Client: My target is a bacterial thioredoxin, a small protein that reduces disulfide bonds. Where does my 72-residue minibinder sit on it?

Target sequence: MMGTTMSSNKIVKVSDADFDQKVVKTQGLTIVDFWAEWCAPCRMIAPLLEELADEYSGKVTIAKLNVDENPRTAARYGIRSIPTLLLFKGGERVDQVIGAVPRNVIQSKIGAHLD

Starting binder sequence: MKEFKEFIKEIQKKDFKKNDKKKFKEFAEEFDEEIFENTFKFLKENPKDEEEVEELFKEWFIKTFEFYLKNQ

Predicted starting complex, target first:
């Protein structure tokens, strides 16, 4: 088991190849973090996402997609800046957060879509 | 540390070719100024060095603009 390749094994890594299986065909609430190595604000919100993945374990799936490595999915969803969080429920896009924001903004979005 | 609006004006004056200035203006108008200002504030709250914050924001902002141009 290679459970130490990311900083938290609760964060789901997604790509162009498996996005449909891991996000679109999955029930429940999934947050996809669109990021890149060059994005300092993306790196600064990563700890917040890890905390939220722990806090909402079993209720929310938090995934990350690198836009440089996965341009097809970034283009599919019209990503024009990063960080961008897309919220999916039942495989459909239901909300978004554009730019770096405090933890409470992300939690408010989660709360609006749980149930 | 400089105010957000002053800092953006300096980037606009110094770092763009003639044709890129028009596209940069369109980019700035398409993306809500609040998003960029909040990101600037977020960066200020995390690093220790105010000069480093401005360099990180400038690099991110310019690279975001380049990303925008690539995906038009």
């Amino acid at each position: 088991m290679m459970g130490t390749t990311m900083s938290s094994n609760k964060i789901v890594k997604v790509s162009d190849a498996d996005f449909d299986q891991k996000v679109v065909k999955t029930q429940g609430l999934t947050i996809v973090d669109f990021w890149a190595e060059w994005c300092a604000p993306c790196r600064m919100i990563a700890p917040l996402l890890e905390e939220l993945a722990d806090e909402y374990s079993g209720k929310v799936t938090i995934a990350k997609l690198n836009v440089d490595e996965n341009p097809r999915t970034a283009a599919r969803y019209g990503i024009r800046s990063i960080p961008t969080l897309l919220l999916f429920k039942g495989g459909e896009r239901v909300d978004q957060v554009i730019g770096a924001v405090p933890r409470n903004v992300i939690q408010s979005k989660i709360g609006a879509h749980l149930d | 540390m400089k105010e957000f609006k002053e800092f953006i004006k300096e980037i606009q004056k110094k770092d763009f070719k003639k044709n890129d200035k028009k596209k940069f203006k369109e980019f700035a108008e398409e993306f809500d100024e609040e998003i960029f200002e909040n990101t600037f504030k977020f960066l200020k709250e995390n690093p220790k060095d105010e000069e480093e914050v401005e360099e990180l924001f400038k690099e991110w902002f310019i690279k975001t603009f380049e990303f925008y141009l690539k995906n038009q």

Consultant: The site takes in the target's W38 loop, the helix carrying P41, M44 and I45, loop residues V67, D68 and I79 to P83, and the stretch from I98 to P102. All structures and outcomes here come from computed predictions, not from measured affinities.

Client: Each trial is compared with the current lead, initially the starting design. What does F67Y do in binder helix 4?

Consultant: It is predicted to leave binding about the same, so F67 stays. The phenylalanine rests against target W38, V67, I79, R80 and S81. Tyrosine keeps W38, V67 and R80, which suggests that a similar aromatic ring preserves enough of the fit.

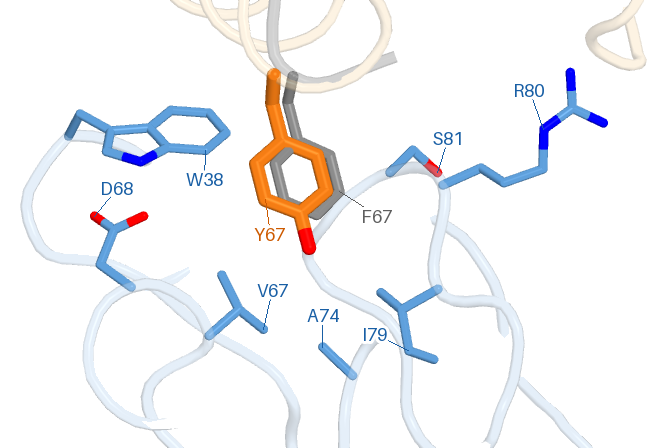
F67Y is shown with the old side chain in gray, the new one in orange and target residues, including W38, V67 and R80, in blue. These views use one predicted model apiece and draw its polar contacts as dashes; the text follows the consensus of the predictions, so the two can differ.

Client: What about T64Q, in the same helix?

Consultant: There is no predicted gain or loss, and it is not kept. Threonine touches target S81, while the longer glutamine also reaches W38 and hydrogen-bonds to the I82 backbone. Binder E34 and I35 gain contacts too, and F67 loses target I79. Added contacts alone do not guarantee an improvement.

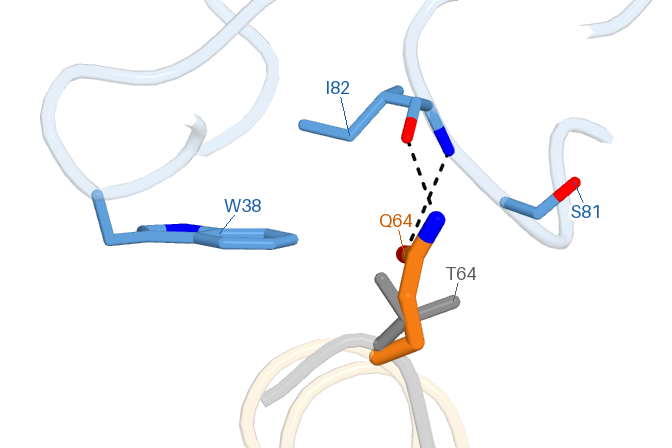
T64Q is shown beside target W38, S81 and I82.

Client: How does L43T fare in helix 3?

Consultant: It is predicted to be harmless, without displacing the current lead. Leucine lies against target P41 and M44, and the smaller threonine keeps only M44. The proline contact from this position appears dispensable.

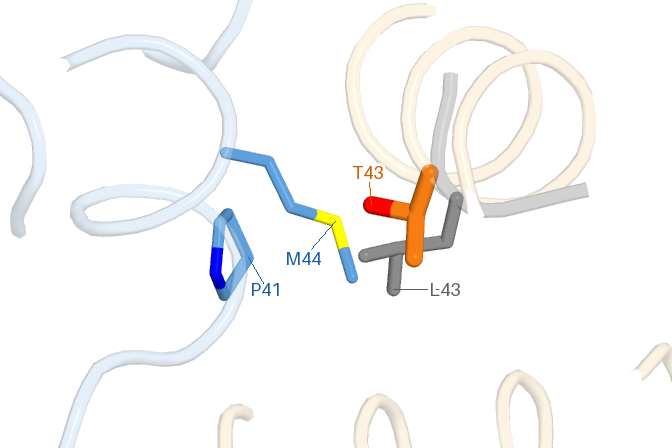
L43T appears with target P41 and M44.

Client: And I35A, also in helix 3?

Consultant: This design is predicted to bind more tightly and becomes the current lead. Both isoleucine and alanine touch target I98, so the contact changes lie elsewhere. Binder N38 gains a hydrogen bond to the I98 backbone and a contact with target V101, while binder F67 loses target I79 and S81. The smaller side chain may let helix 3 settle more favorably against the target's strand.

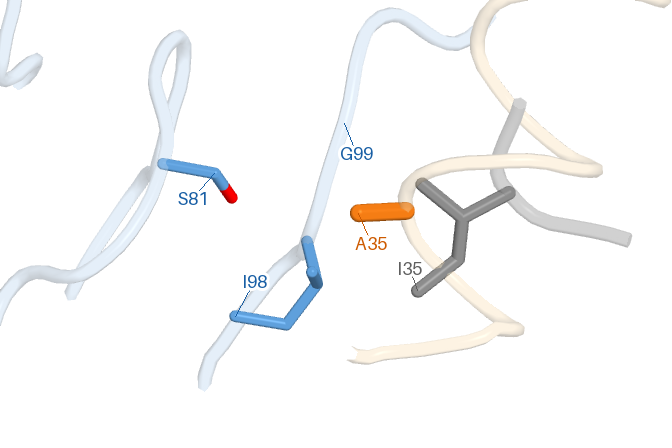
I35A is drawn with target S81, I98 and G99.

Client: What happens with D32Y, in the loop before helix 3?

Consultant: It gives a predicted loss and is dropped. In the current lead, the aspartate sits against target I98, whereas tyrosine finds no lasting partner. Several other contacts shift, including binder F31 moving from target S81 to R80, so the substitution may disturb how the loop sits.

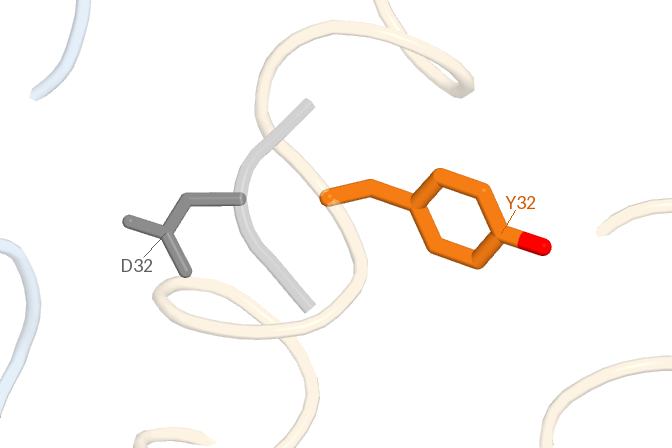
D32Y is shown with the old binder laid onto the new pose and no target residue near enough to draw.

Client: What does W60I do in helix 4?

Consultant: The variant is predicted to bind more weakly, so W60 remains. Tryptophan lies against target P41 and hydrogen-bonds to the I82 backbone. Isoleucine keeps the proline contact, but its side chain has no equivalent of the indole NH to donate that bond, which probably explains the loss.

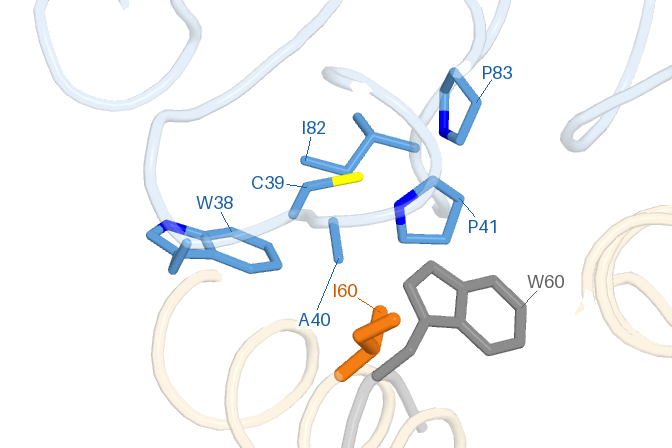
W60I appears among target residues including W38, P41 and I82.

Client: How about K70I, near the end of that helix?

Consultant: It is predicted to be tolerated, with no advantage, and K70 stays. Lysine forms a salt bridge with target D68, while isoleucine makes no persistent contact. Charge pairs at an interface's edge often contribute little because water competes for them, and that may apply here.

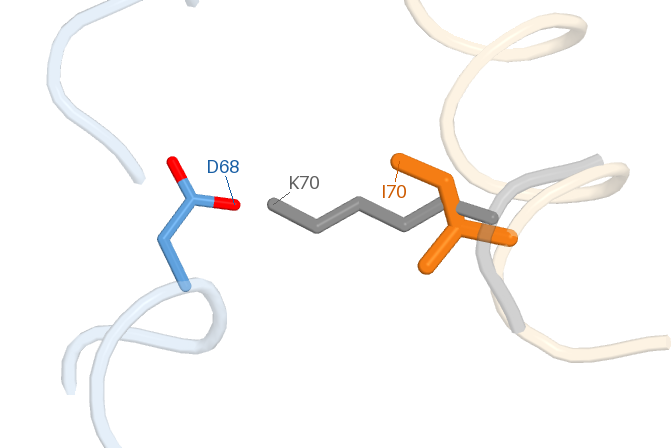
K70I is shown next to target D68.

Client: What is the outcome of L43F in helix 3?

Consultant: Predicted binding is essentially unchanged, so leucine is retained. Both side chains meet target P41 and M44. Together with the threonine trial, this suggests that position 43 accepts quite different sizes and shapes.

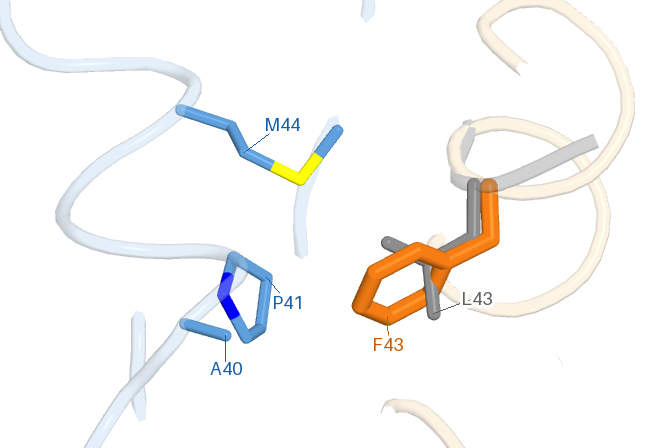
L43F is drawn beside target A40, P41 and M44.

Client: And F42E, at the neighboring position?

Consultant: That is predicted to be severely damaging and is discarded. Phenylalanine spans a hydrophobic patch formed by target M44, I45, A100, V101 and P102. Glutamate loses M44 and I45, and binder N38 loses its hydrogen bond to target I98. Placing a charge against this nonpolar surface is probably costly too, and new contacts from binder F67 and Y68 do not compensate.

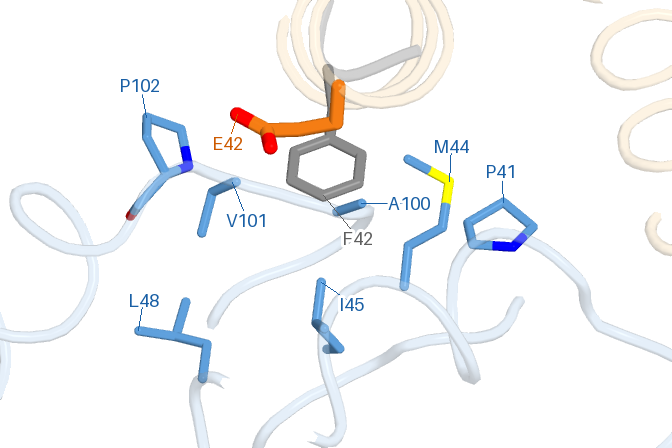
F42E is shown among target residues including M44, I45, A100, V101 and P102.

Client: Back in the loop, what does D32G do?

Consultant: It is predicted to be harmful, so D32 stays. Glycine gives up the contact with target I98, and binder N38 loses its hold on I98 and V101, although some contacts form elsewhere. Since both bulky tyrosine and tiny glycine fare worse, aspartate may support a particular loop shape beside the target's strand.

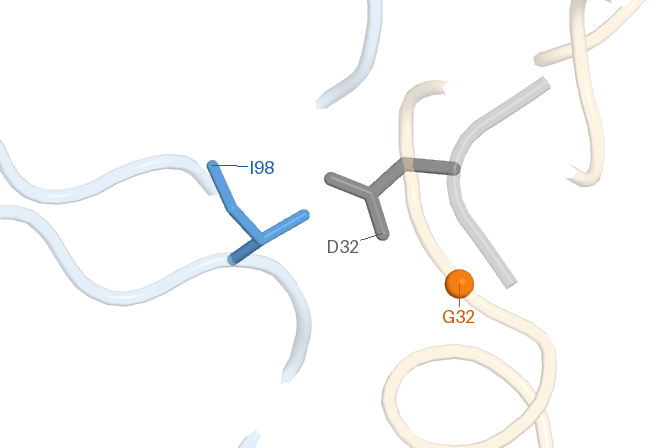
D32G appears alongside target I98.

Client: How does W60V compare with the current lead?

Consultant: The result is a predicted loss, and it is set aside. Valine touches target C39 as well as P41, but the hydrogen bond to I82 disappears, and binder T64 loses target S81. As with isoleucine, nonpolar contact seems insufficient to replace the indole.

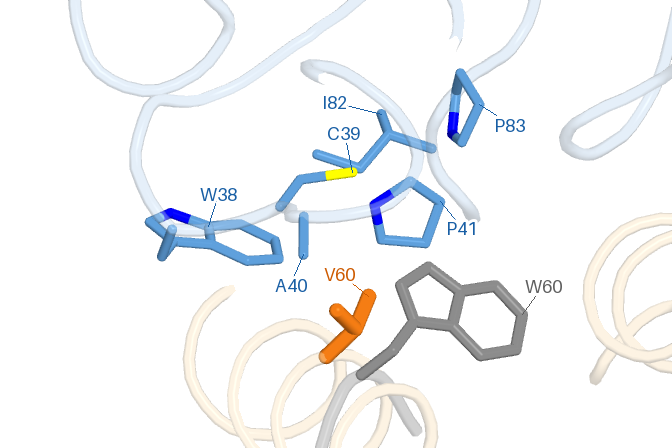
W60V is drawn with target residues including C39, P41 and I82.

Client: What about E45M in helix 3?

Consultant: It is predicted to be neutral and is not carried forward. Glutamate has no stable contact with the target, while methionine reaches target P102. That added nonpolar contact may be too peripheral to matter.

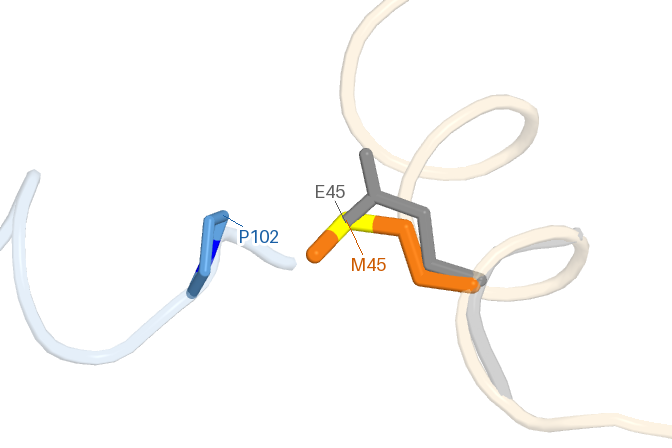
E45M is shown near target P102.

Client: And E33D, at the start of that helix?

Consultant: Binding is predicted to stay about level, so the current lead stands. Neither residue engages the target consistently, and shortening the side chain while preserving its charge leaves the contacts as they are.

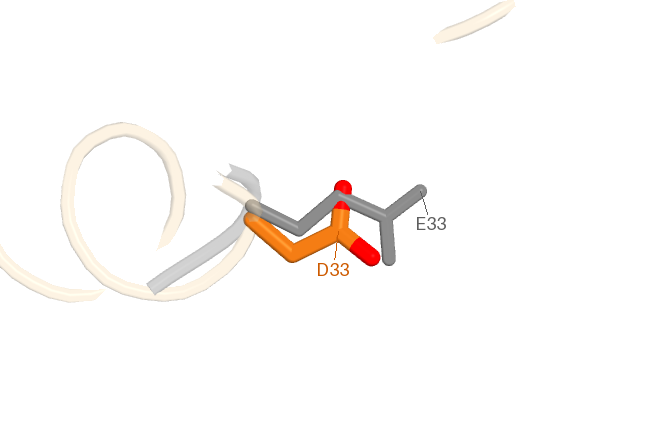
E33D is shown with no target residue close enough to include.

Client: What does T64Q do now that the binder carries I35A?

Consultant: Here it is predicted to be advantageous, and it joins I35A in the current lead. As before, glutamine keeps threonine's contact with target S81, adds W38 and hydrogen-bonds to the I82 backbone. Its length and amide group suit reaching a main chain.

The same substitution is neutral in the starting design, and I35A is the only sequence difference. Perhaps alanine seats the binder so that the bond is worth more, but glutamine's contacts alone do not explain the contrast.

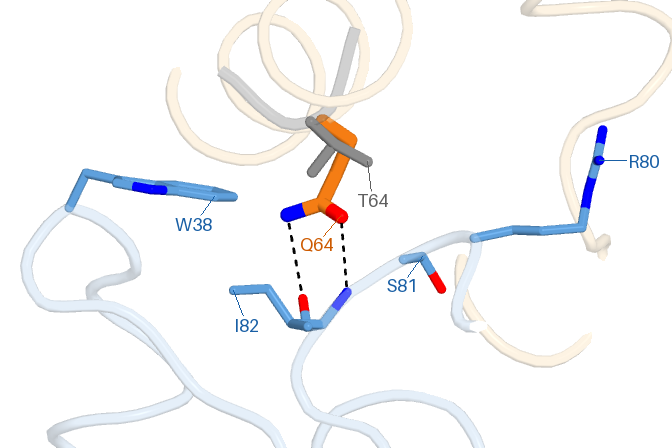
T64Q appears with target W38, R80, S81 and I82.

Client: How does P47I fare, in the loop after helix 3?

Consultant: It brings a predicted gain and is added to the current lead. Proline makes no sustained contact, whereas isoleucine rests on target M44, which binder F42 also touches. This plausibly extends the hydrophobic interface, though removing proline's backbone constraint could also contribute.

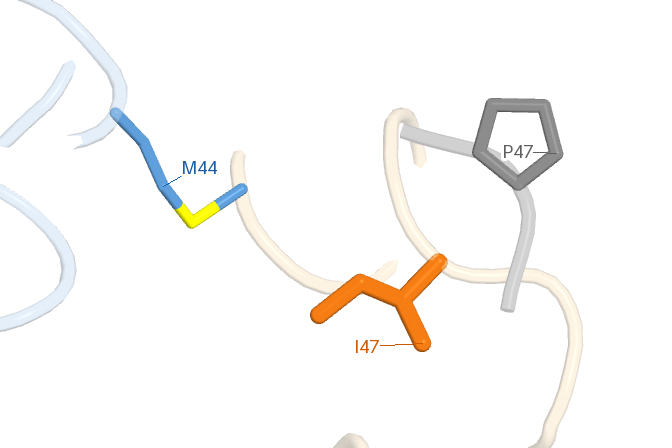
P47I is drawn next to target M44.

Client: What happens with T39M in helix 3?

Consultant: This variant is predicted to bind far more weakly, so T39 stays. Threonine touches target P41 and hydrogen-bonds to the A100 backbone. Methionine spreads across P41, P83, G99 and A100 but loses the bond, and binder F42 loses target P102. The position seems to need a compact polar group, and extra bulk may push neighboring residues out of place.

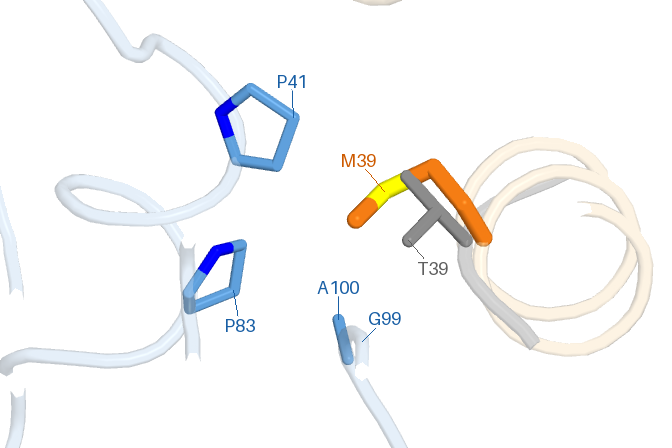
T39M is shown among target P41, P83, G99 and A100.

Client: And I47V, in the loop that follows?

Consultant: It is predicted to be harmless but no better, and I47 is retained. The shorter valine only grazes target M44, where isoleucine makes fuller contact. That cautions against crediting the predicted gain from P47I entirely to M44, since replacing proline may be part of it.

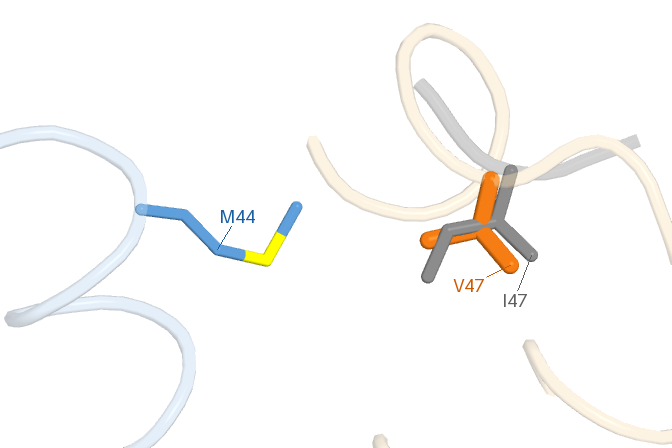
I47V appears beside target M44.

Client: What does F42V do in helix 3?

Consultant: It causes a large predicted loss and is rejected. Valine keeps target A100 and V101 but no longer reaches M44, I45 or P102, and binder N38 again loses its hydrogen bond to target I98. Because valine is nonpolar, charge cannot be the whole story at this position. Both replacements point to a need for phenylalanine's size and reach.

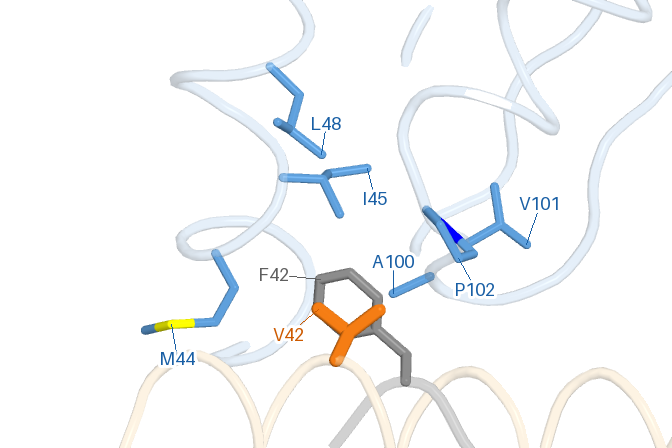
F42V is drawn with target residues including M44, I45, A100, V101 and P102.

Client: How about W60L in helix 4?

Consultant: It is predicted to be damaging, and tryptophan stays. Leucine touches target W38, C39 and P41 but lacks the hydrogen bond to I82, while binder F67 loses target R80. Isoleucine, valine and leucine all remove both the bond and the broad ring, so these trials cannot separate the two contributions.

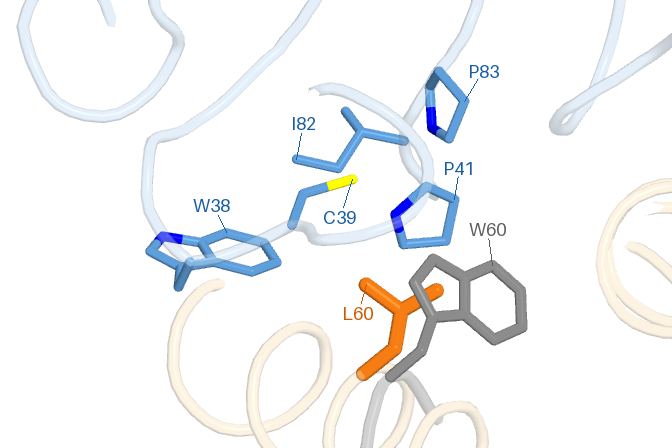
W60L is shown with target W38, C39, P41, I82 and P83.

Client: Which design is best overall?

Consultant: The one carrying I35A, P47I and T64Q. It is predicted to bind far more tightly than the starting design, and its interface is modelled with confidence.

Final binder sequence: MKEFKEFIKEIQKKDFKKNDKKKFKEFAEEFDEEAFENTFKFLKENIKDEEEVEELFKEWFIKQFEFYLKNQ

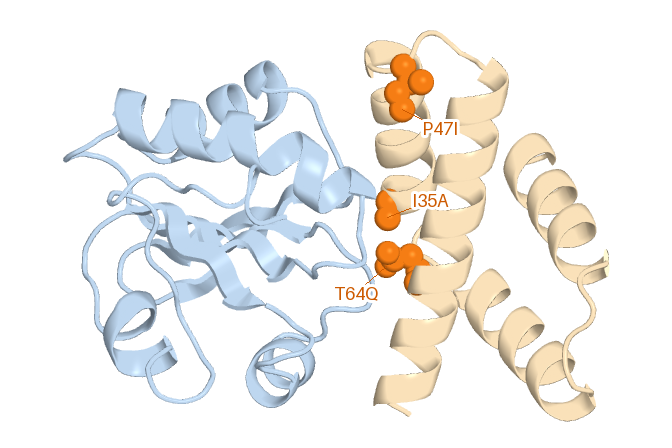
The whole final complex shows the target in pale blue, the binder in pale orange and the side chains that differ from the start as orange spheres.

Client: So what does this target want from a binder?

Consultant: The predictions favor a large hydrophobic anchor combined with hydrogen bonds to the target's backbone. Binder F42 supplies the anchor, bridging target M44 and I45 to the A100 to P102 loop. The small hydroxyl-bearing T39 bonds to target A100, while the indole of W60 and the long amide of Q64 bond to target I82. Binder N38 adds a bond to target I98, though no trial tests it directly.

Around that core, the predictions favor a small alanine at binder position 35, aspartate at 32, and isoleucine or valine over proline at 47. Either phenylalanine or tyrosine serves at 67, and positions 33, 43, 45 and 70 tolerate the substitutions tried.

They argue against a small or charged residue at 42, a long side chain without the hydroxyl at 39, aliphatic replacements at 60, and glycine or tyrosine at 32. On this surface, extra contacts are not predicted to make up for losing the anchor or the backbone hydrogen bonds from T39 and W60.